# Ranking variants of a minibinder for a LytTR-type domain

The target is an HTH LytTR-type domain-containing protein from Lactobacillales.

Target sequence: MKLLLKEDANIEETMIEVTYKTYDRKLQQLINLVEEKNIDLPGKYQGETHFINMKDVCYIESVDNLTFLYTDQLVFESKEKLYFFEERLLNTSFLRISKNTLLNMDYLKSVSVLPNYKLEAKLLNLEKLVINRHYTKNIKAYLNI

Starting binder sequence: QPLTPFEEFLRALYLLKQAMRAVERNGEATPEQEERKASRRREFLRAFQRYLEAQAREAEERRQ

Here is the predicted structure of the unmutated complex.
């Protein structure tokens, strides 16, 4: 990663322009420093609607056409489709890892190889998720591995 | 202590997820794995329905 600094006394505010080849973790960390995104996600818990900060969500999963948001402490149900959350979480640490799962990469502890070109994601809470073959290239690029 | 409908739903969801992941990890599911997944799916759907019914009853009681 190369840094170019240009002084210009005539601009109104400092601008950051990033040209990148791969959307990786370092780019995401830079984006987080510049943009303080505060995205709240809707979810139900025991019949009540909650608004959960995206930073508290470990992953979002579709099970039998029902959508669930997993945090460290609670599971929330949502009537929204996985696609709704994917659109809202564009350009965040959330990545699709299968047709049914969005993973917050900030909760990833380690990755190991599985048969048939799959990866196993071990989370900070020690849960294990499968990264499907079709998504492994994007995940490896994000992790720069 | 008996589980609440919500706790039964979460347990059923967890068990279904374990059965689904076992099929996903191996690439080829055995008939026993497919039957376990189907059984867990039925249990999950029943538990979810009981949870929704419990929520509806609680909401009605609060209005009265």
């Amino acid at each position: 990663m190369k840094l170019l600094l240009k002084e210009d006394a005539n601009i109104e505010e400092t601008m950051i322009e990033v040209t990148y080849k791969t959307y990786d973790r370092k780019l995401q960390q830079l984006i987080n420093l510049v943009e303080e995104k505060n995205i709240d996600l809707p979810g139900k818990y025991q019949g009540e609607t909650h608004f959960i900060n995206m930073k508290d969500v470990c992953y979002i999963e579709s099970v039998d056409n029902l959508t669930f948001l997993y945090t460290d402490q609670l599971v929330f149900e949502s009537k929204e489709k996985l696609y709704f959350f994917e659109e809202r979480l564009l350009n965040t640490s959330f990545l699709r890892i299968s047709k049914n799962t969005l993973l917050n990469m900030d909760y990833l502890k380690s990755v190991s190889v599985l048969p048939n070109y799959k990866l196993e994601a071990k989370l900070l809470n020690l849960e294990k998720l499968v990264i499907n073959r079709h998504y492994t290239k994007n995940i490896k690029a994000y992790l720069n591995i | 202590q008996p589980l609440t409908p919500f706790e039964e739903f979460l347990r059923a969801l967890y068990l279904l997820k374990q059965a689904m992941r076992a099929v996903e990890r191996n690439g080829e599911a055995t008939p026993e794995q497919e039957e376990r997944k189907a059984s867990r799916r039925r249990e999950f759907l029943r538990a979810f329905q009981r949870y929704l019914e419990a929520q509806a009853r609680e909401a009605e009681e609060r209005r009265q």

Every structure and binding effect described here is a computational prediction, not a measurement.

## Mutant 1: Q55L

Problem: Does the Q55L mutant bind less well than the starting design?

Solution: No, it is predicted to bind better and becomes the current lead. In the binder's second helix, Gln55 rests against target Gln46, whereas leucine meets the neighboring Gly47. A nonpolar side chain may suit this loop, though binder Arg21 also gains bonds to target Tyr59 and Glu127.

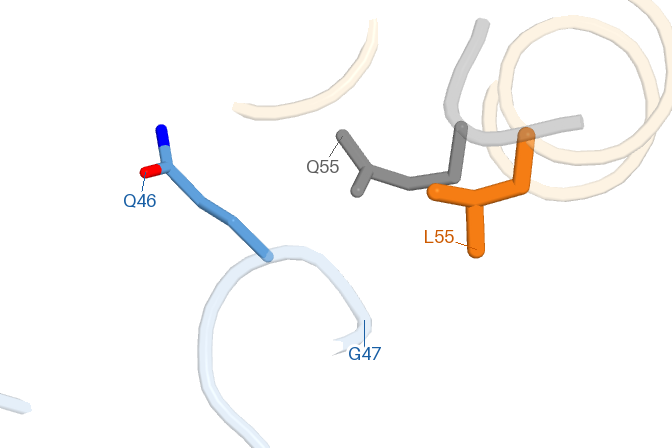
Q55L beside target Gln46 and Gly47, with the old side chain gray, the new one orange and target residues blue. Each close-up shows one of several predicted models, with close polar atoms joined by dashes; the description keeps to bonds found in a majority of the models.

## Mutant 2: F9P/L45V/L55P

Problem: What is F9P/L45V/L55P likely to do to binding?

Solution: Likely diminish it greatly. The original residues touch target Phe68, Asp64 and Gly47, respectively, and the mutant cannot be placed reliably. A proline in each helix may disrupt the fold.

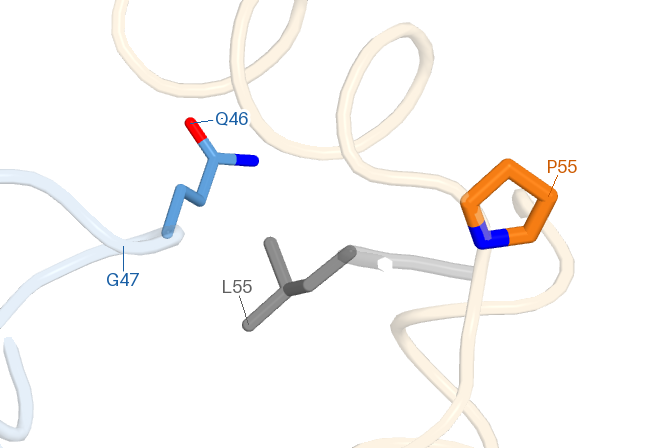
L55P overlaid on the lead's pose, near target Gln46 and Gly47.

## Mutant 3: L13I

Problem: Does L13I leave binding unchanged?

Solution: No, predicted binding falls sharply. Leu13, in the binder's first helix, nestles against target Val63 and Phe68; with isoleucine, no dependable pose emerges. Branching nearer the backbone may fit this patch poorly.

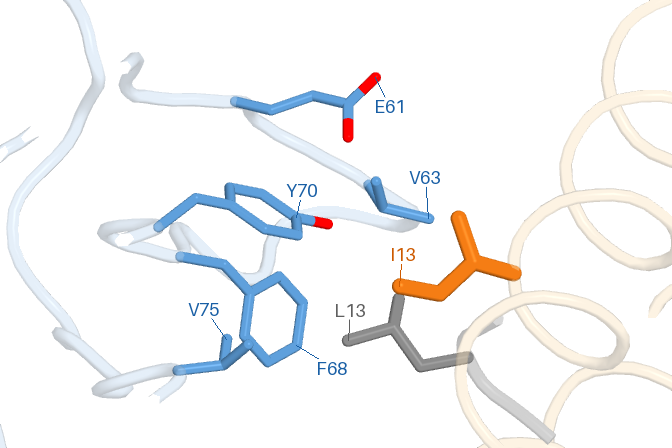
L13I with target Val63, Phe68 and Tyr70.

## Mutant 4: Y51L

Problem: If we swap in Y51L, does the binder hold on any differently?

Solution: Yes, it is predicted to lose much of its hold. Binder Tyr51 hydrogen-bonds to the backbone of target Gly47. Leucine's side chain cannot, which may explain the mutant's uncertain placement.

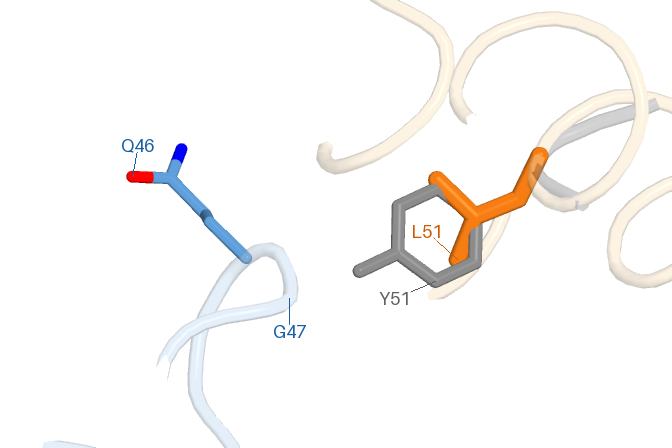
Y51L overlaid on the lead's pose, near target Gln46 and Gly47.

## Mutant 5: E24Q/R41M/F44H

Problem: What does E24Q/R41M/F44H do to affinity?

Solution: It greatly lowers predicted affinity, leaving no trustworthy pose. In the current lead, Glu24 contacts target Lys118 and Val130, Arg41 pairs with target Asp64, and Phe44 covers target Val63, Leu66 and Phe68. Losing either the positive charge or the hydrophobic cover could contribute.

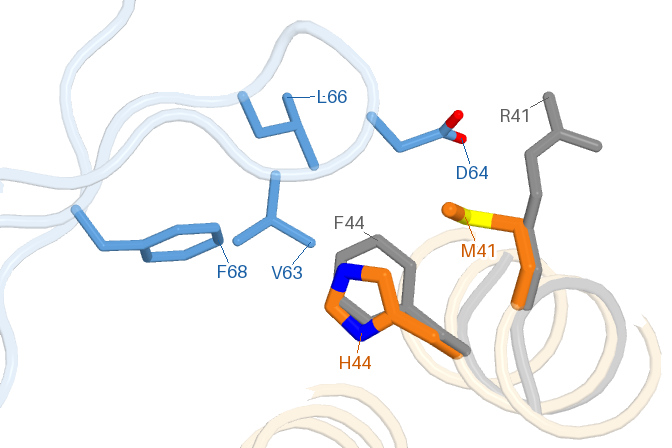
F44H and R41M overlaid on the lead's pose, near target Val63, Asp64, Leu66 and Phe68.

## Mutant 6: F6L/R21V/Y51N

Problem: Is F6L/R21V/Y51N likely to harm binding?

Solution: Yes, likely severely. Binder Leu6 still meets target Tyr45 and Gln46, but Val21 gives up arginine's bonds to target Tyr59 and Glu127, and Asn51 lacks tyrosine's bond to target Gly47. These polar losses are plausible causes.

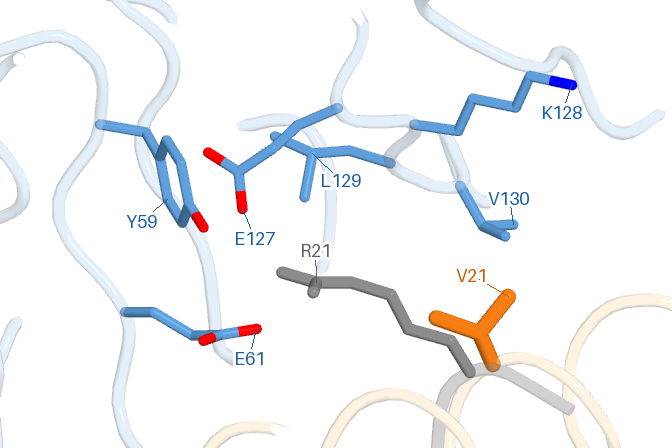
R21V with target Tyr59, Glu61, Glu127 and Val130.

## Mutant 7: M20V

Problem: Does the M20V mutant bind less well than the current lead?

Solution: Yes, far less well in the prediction, with no reliable pose. Binder Met20 only grazes target Val63, so the contacts do not explain the loss.

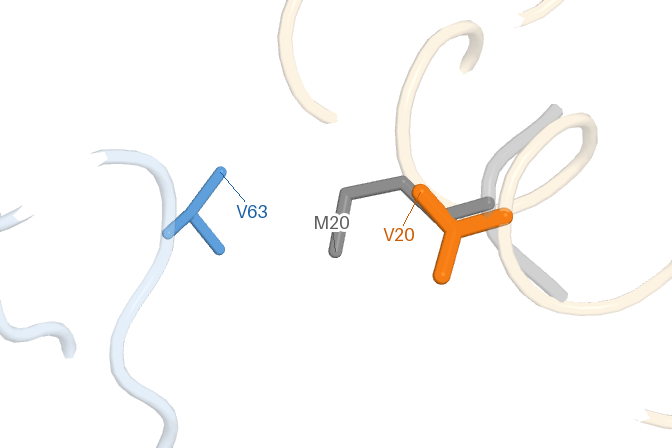
M20V beside target Val63.

## Mutant 8: L16I/R21K/R41H

Problem: What is L16I/R21K/R41H likely to do to binding?

Solution: Likely weaken it drastically. In the current lead, Leu16 touches target Val63, while Arg21 and Arg41 form salt bridges with target Glu127 and Asp64. The mutant's placement is uncertain, and no single change can be blamed.

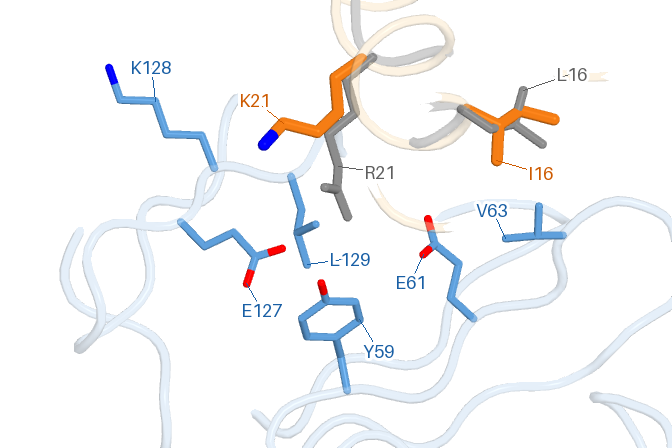
R21K and L16I overlaid on the lead's pose, near target Tyr59, Val63 and Glu127.

## Mutant 9: Y51T

Problem: Does Y51T leave binding unchanged?

Solution: No, computed binding drops steeply, without a credible pose. Threonine has a hydroxyl but is probably too short to reach the backbone of target Gly47 as tyrosine does.

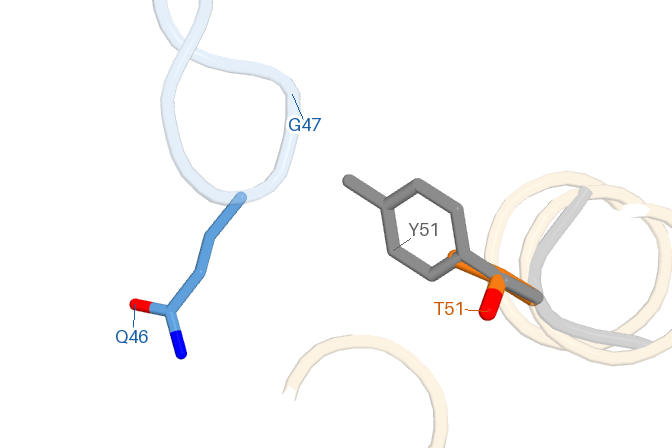
Y51T overlaid on the lead's pose, near target Gln46 and Gly47.

## Mutant 10: E24V

Problem: With E24V swapped in, does the binder hold on any differently?

Solution: Yes, its predicted hold is far weaker. Binder Glu24 makes a backbone hydrogen bond to target Lys118 and leans on Val130. The mutant has no convincing pose, perhaps because valine, a poor helix former, unsettles the first helix's end.

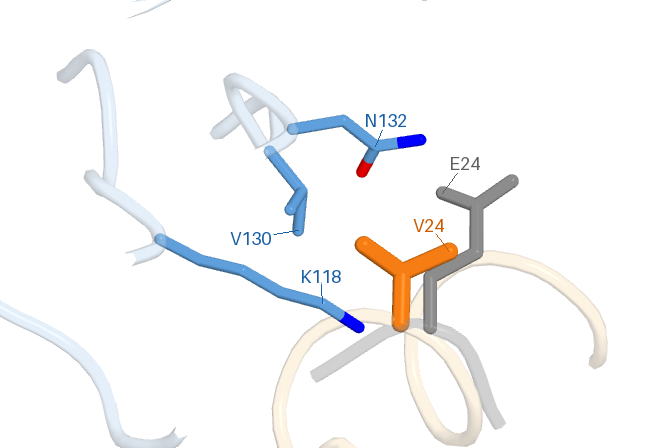
E24V overlaid on the lead's pose, near target Lys118 and Val130.

## Mutant 11: F6N/M20I/R25H

Problem: What does F6N/M20I/R25H do to affinity?

Solution: It lowers expected affinity sharply and leaves the pose unresolved. In the current lead, Phe6 lies against target Tyr45 and Gln46, Met20 brushes target Val63, and Arg25 meets target Leu114 and pairs with Glu120. Any of the three changes could be responsible.

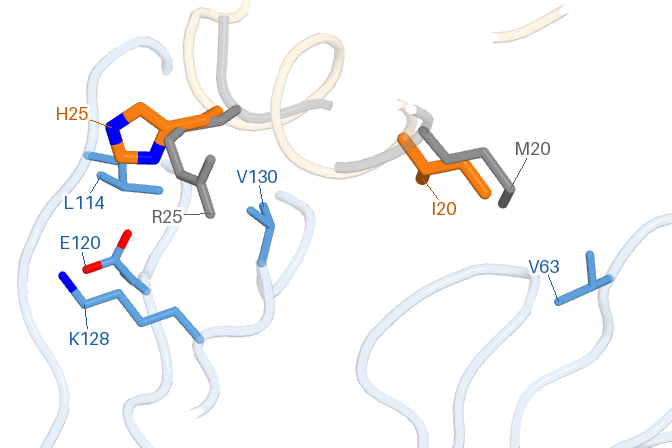
R25H and M20I with target Val63, Leu114 and Glu120.

## Mutant 12: F48Y

Problem: Is F48Y likely to harm binding?

Solution: No, it is predicted to help greatly, and it joins Q55L in the current lead. The ring, on the second helix, still rests on target Leu66, while the added hydroxyl hydrogen-bonds to target Glu77. Gaining a polar bond while preserving that packing probably explains the benefit.

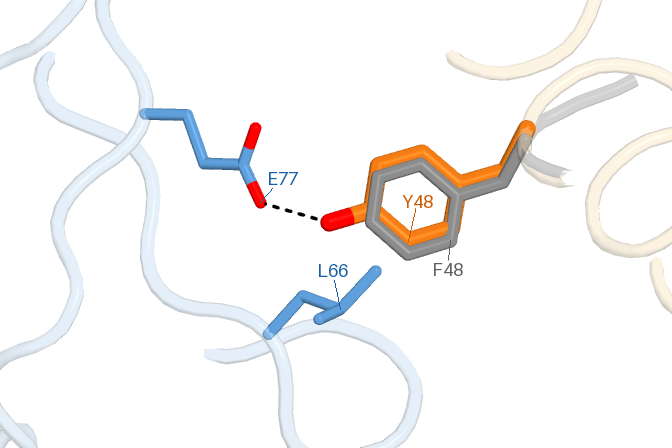
F48Y with target Leu66 and Glu77.

## Mutant 13: E24F

Problem: Does the E24F mutant bind less well than the current lead?

Solution: Yes, it is predicted to bind less well. Phenylalanine only skims target Lys118 and Val130, and the backbone hydrogen bond disappears. Binder Arg25 also ends up near target Lys128, where like charges may repel.

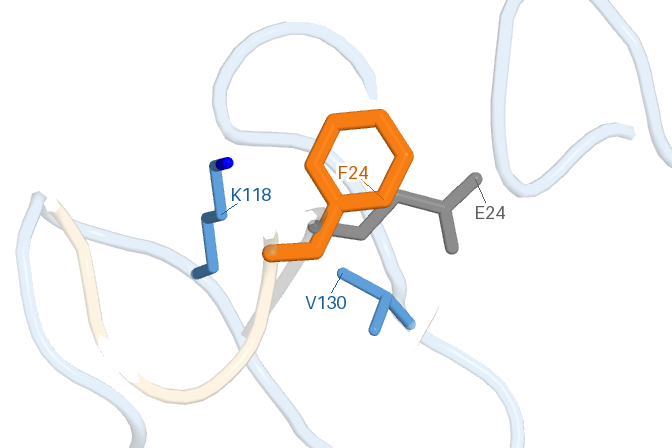
E24F with target Lys118 and Val130.

## Mutant 14: L13I

Problem: Does L13I leave binding unchanged now that the binder carries Tyr48?

Solution: No, predicted binding again falls sharply. Isoleucine keeps leucine's contact with target Phe68 but loses Val63, suggesting that shape matters here as well as hydrophobicity.

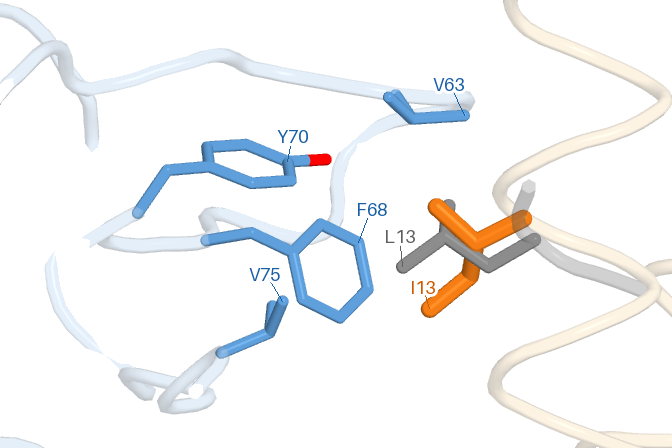
L13I with target Val63, Phe68, Tyr70 and Val75.

## Mutant 15: L16H/N26A/L52K

Problem: If we swap in L16H/N26A/L52K, does the binder hold on any differently?

Solution: Yes, it is predicted to hold on better, and all three changes enter the current lead. Binder position 16 trades packing against target Val63 for a hydrogen bond to Asp64. Positions 26 and 52 previously lacked steady contacts. Now binder Lys52 forms a salt bridge with target Glu77, and in the binder's loop Ala26 grazes target Asn116, to which binder Gly27 makes a backbone hydrogen bond. The credit belongs to the set.

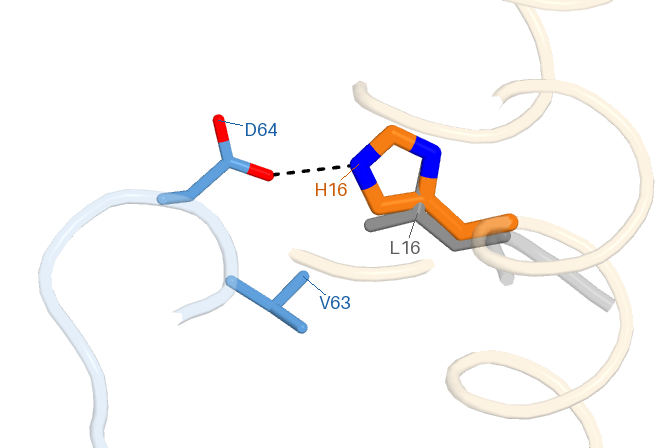
L16H with target Val63 and Asp64.

## Mutant 16: Q49E

Problem: What does Q49E do to affinity?

Solution: Nothing meaningful; predicted affinity holds steady and the change is not kept. Neither residue at this second-helix position makes lasting contact with the target.

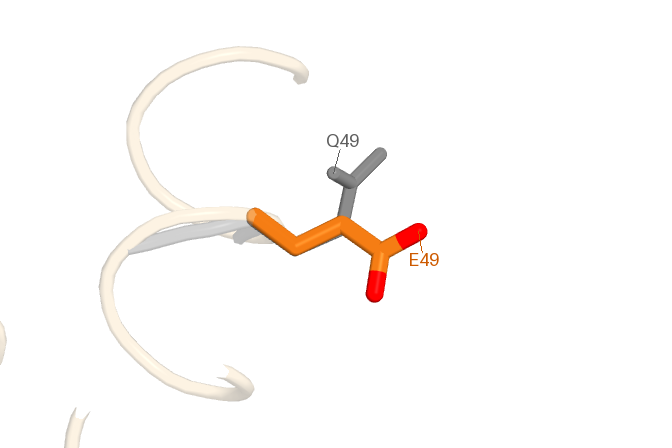
Q49E, with no target residue close enough to draw.

## Mutant 17: Y48R

Problem: Is Y48R likely to harm binding?

Solution: Yes, it is likely harmful. Arginine still touches target Leu66 and replaces tyrosine's hydrogen bond to Glu77 with a salt bridge. However, the ring's packing against Glu77 goes, as does binder Lys52's bridge to it. Charge seems an inadequate substitute for the hydroxyl-bearing ring.

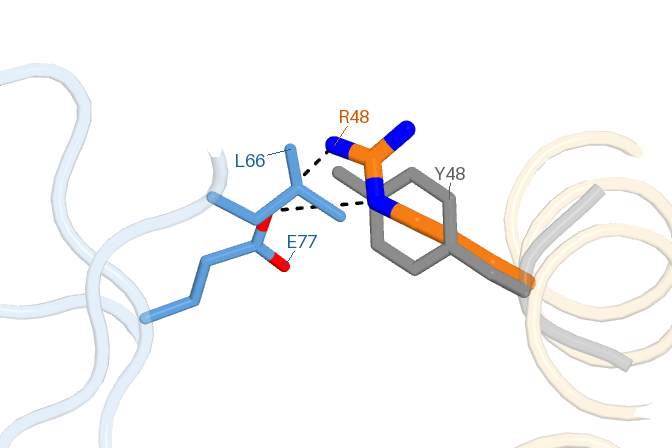
Y48R with target Leu66 and Glu77.

## Mutant 18: F6V/A47S/K52Q

Problem: Does the F6V/A47S/K52Q mutant bind less well than the current lead?

Solution: No, it is predicted to bind about as well, and the lead stays. Binder Val6 retains the contacts with target Tyr45 and Gln46, and position 47 still has no steady partner. Binder Gln52 loses the salt bridge to target Glu77, suggesting that bridge is dispensable.

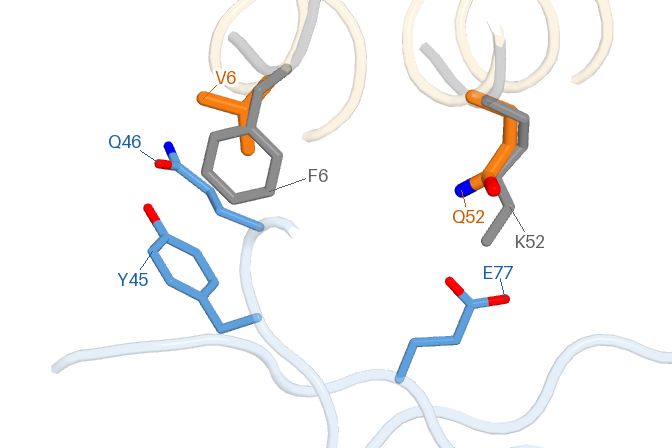
F6V and K52Q with target Tyr45, Gln46 and Glu77.

## Mutant 19: R21N/E24Q/F44Y

Problem: What is R21N/E24Q/F44Y likely to do to binding?

Solution: Likely diminish it. Binder Asn21 bonds to the backbone of target Lys128 but forfeits arginine's links to Tyr59, Glu61 and Glu127. Binder Gln24 keeps glutamate's contacts. Binder Tyr44 leaves target Leu66 and Phe68 and bonds to Asp64, which loses its bond to binder His16. The new bonds apparently do not repay these losses.

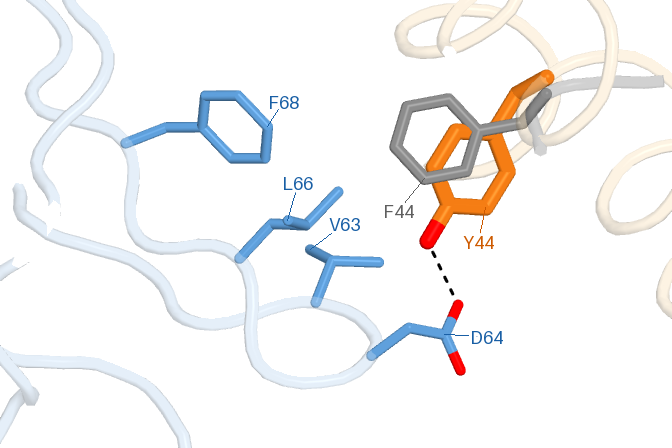
F44Y with target Val63, Asp64, Leu66 and Phe68.

## What this target wants from a binder

The best design is mutant 15, carrying L16H/N26A/F48Y/L52K/Q55L. It is predicted to bind far better than the start, with a confidently modelled interface.

Final sequence: QPLTPFEEFLRALYLHKQAMRAVERAGEATPEQEERKASRRREFLRAYQRYKEALAREAEERRQ

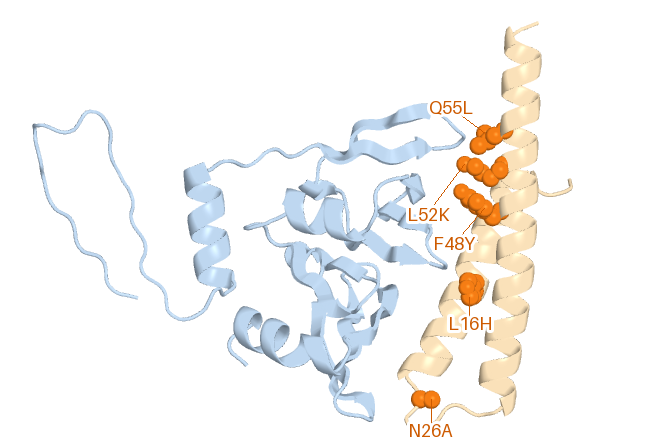
The final complex, with the target pale blue, the binder pale orange and side chains that differ from the start as orange spheres.

The predictions favor a hydrophobic center, with binder Phe9, Leu13 and Phe44 covering the target's strand residues Val63, Leu66 and Phe68. At binder position 13, even isoleucine is a poor replacement. They also favor tyrosine at binder positions 48 and 51, reaching target Glu77 and the backbone of the Gln46–Gly47 loop.

Around that center, the best design meets the target's acidic residues with positive charges: binder Lys17 and Arg21 for target Glu61 and Glu127, binder Arg25 for Glu120, and binder Arg41 for Asp64, though none is tested alone. Binder Glu24 and Leu55 are favored, as are His16, Ala26 and Lys52 as a group. Binder positions 6, 47, 49 and 52 appear to tolerate some variation.

The predictions argue against beta-branched residues at binder positions 13, 20 and 24, phenylalanine at 24, arginine at 48 and shorter side chains at 51. On the weaker evidence of combined changes, they also discourage putting proline in the helices or removing the interface arginines.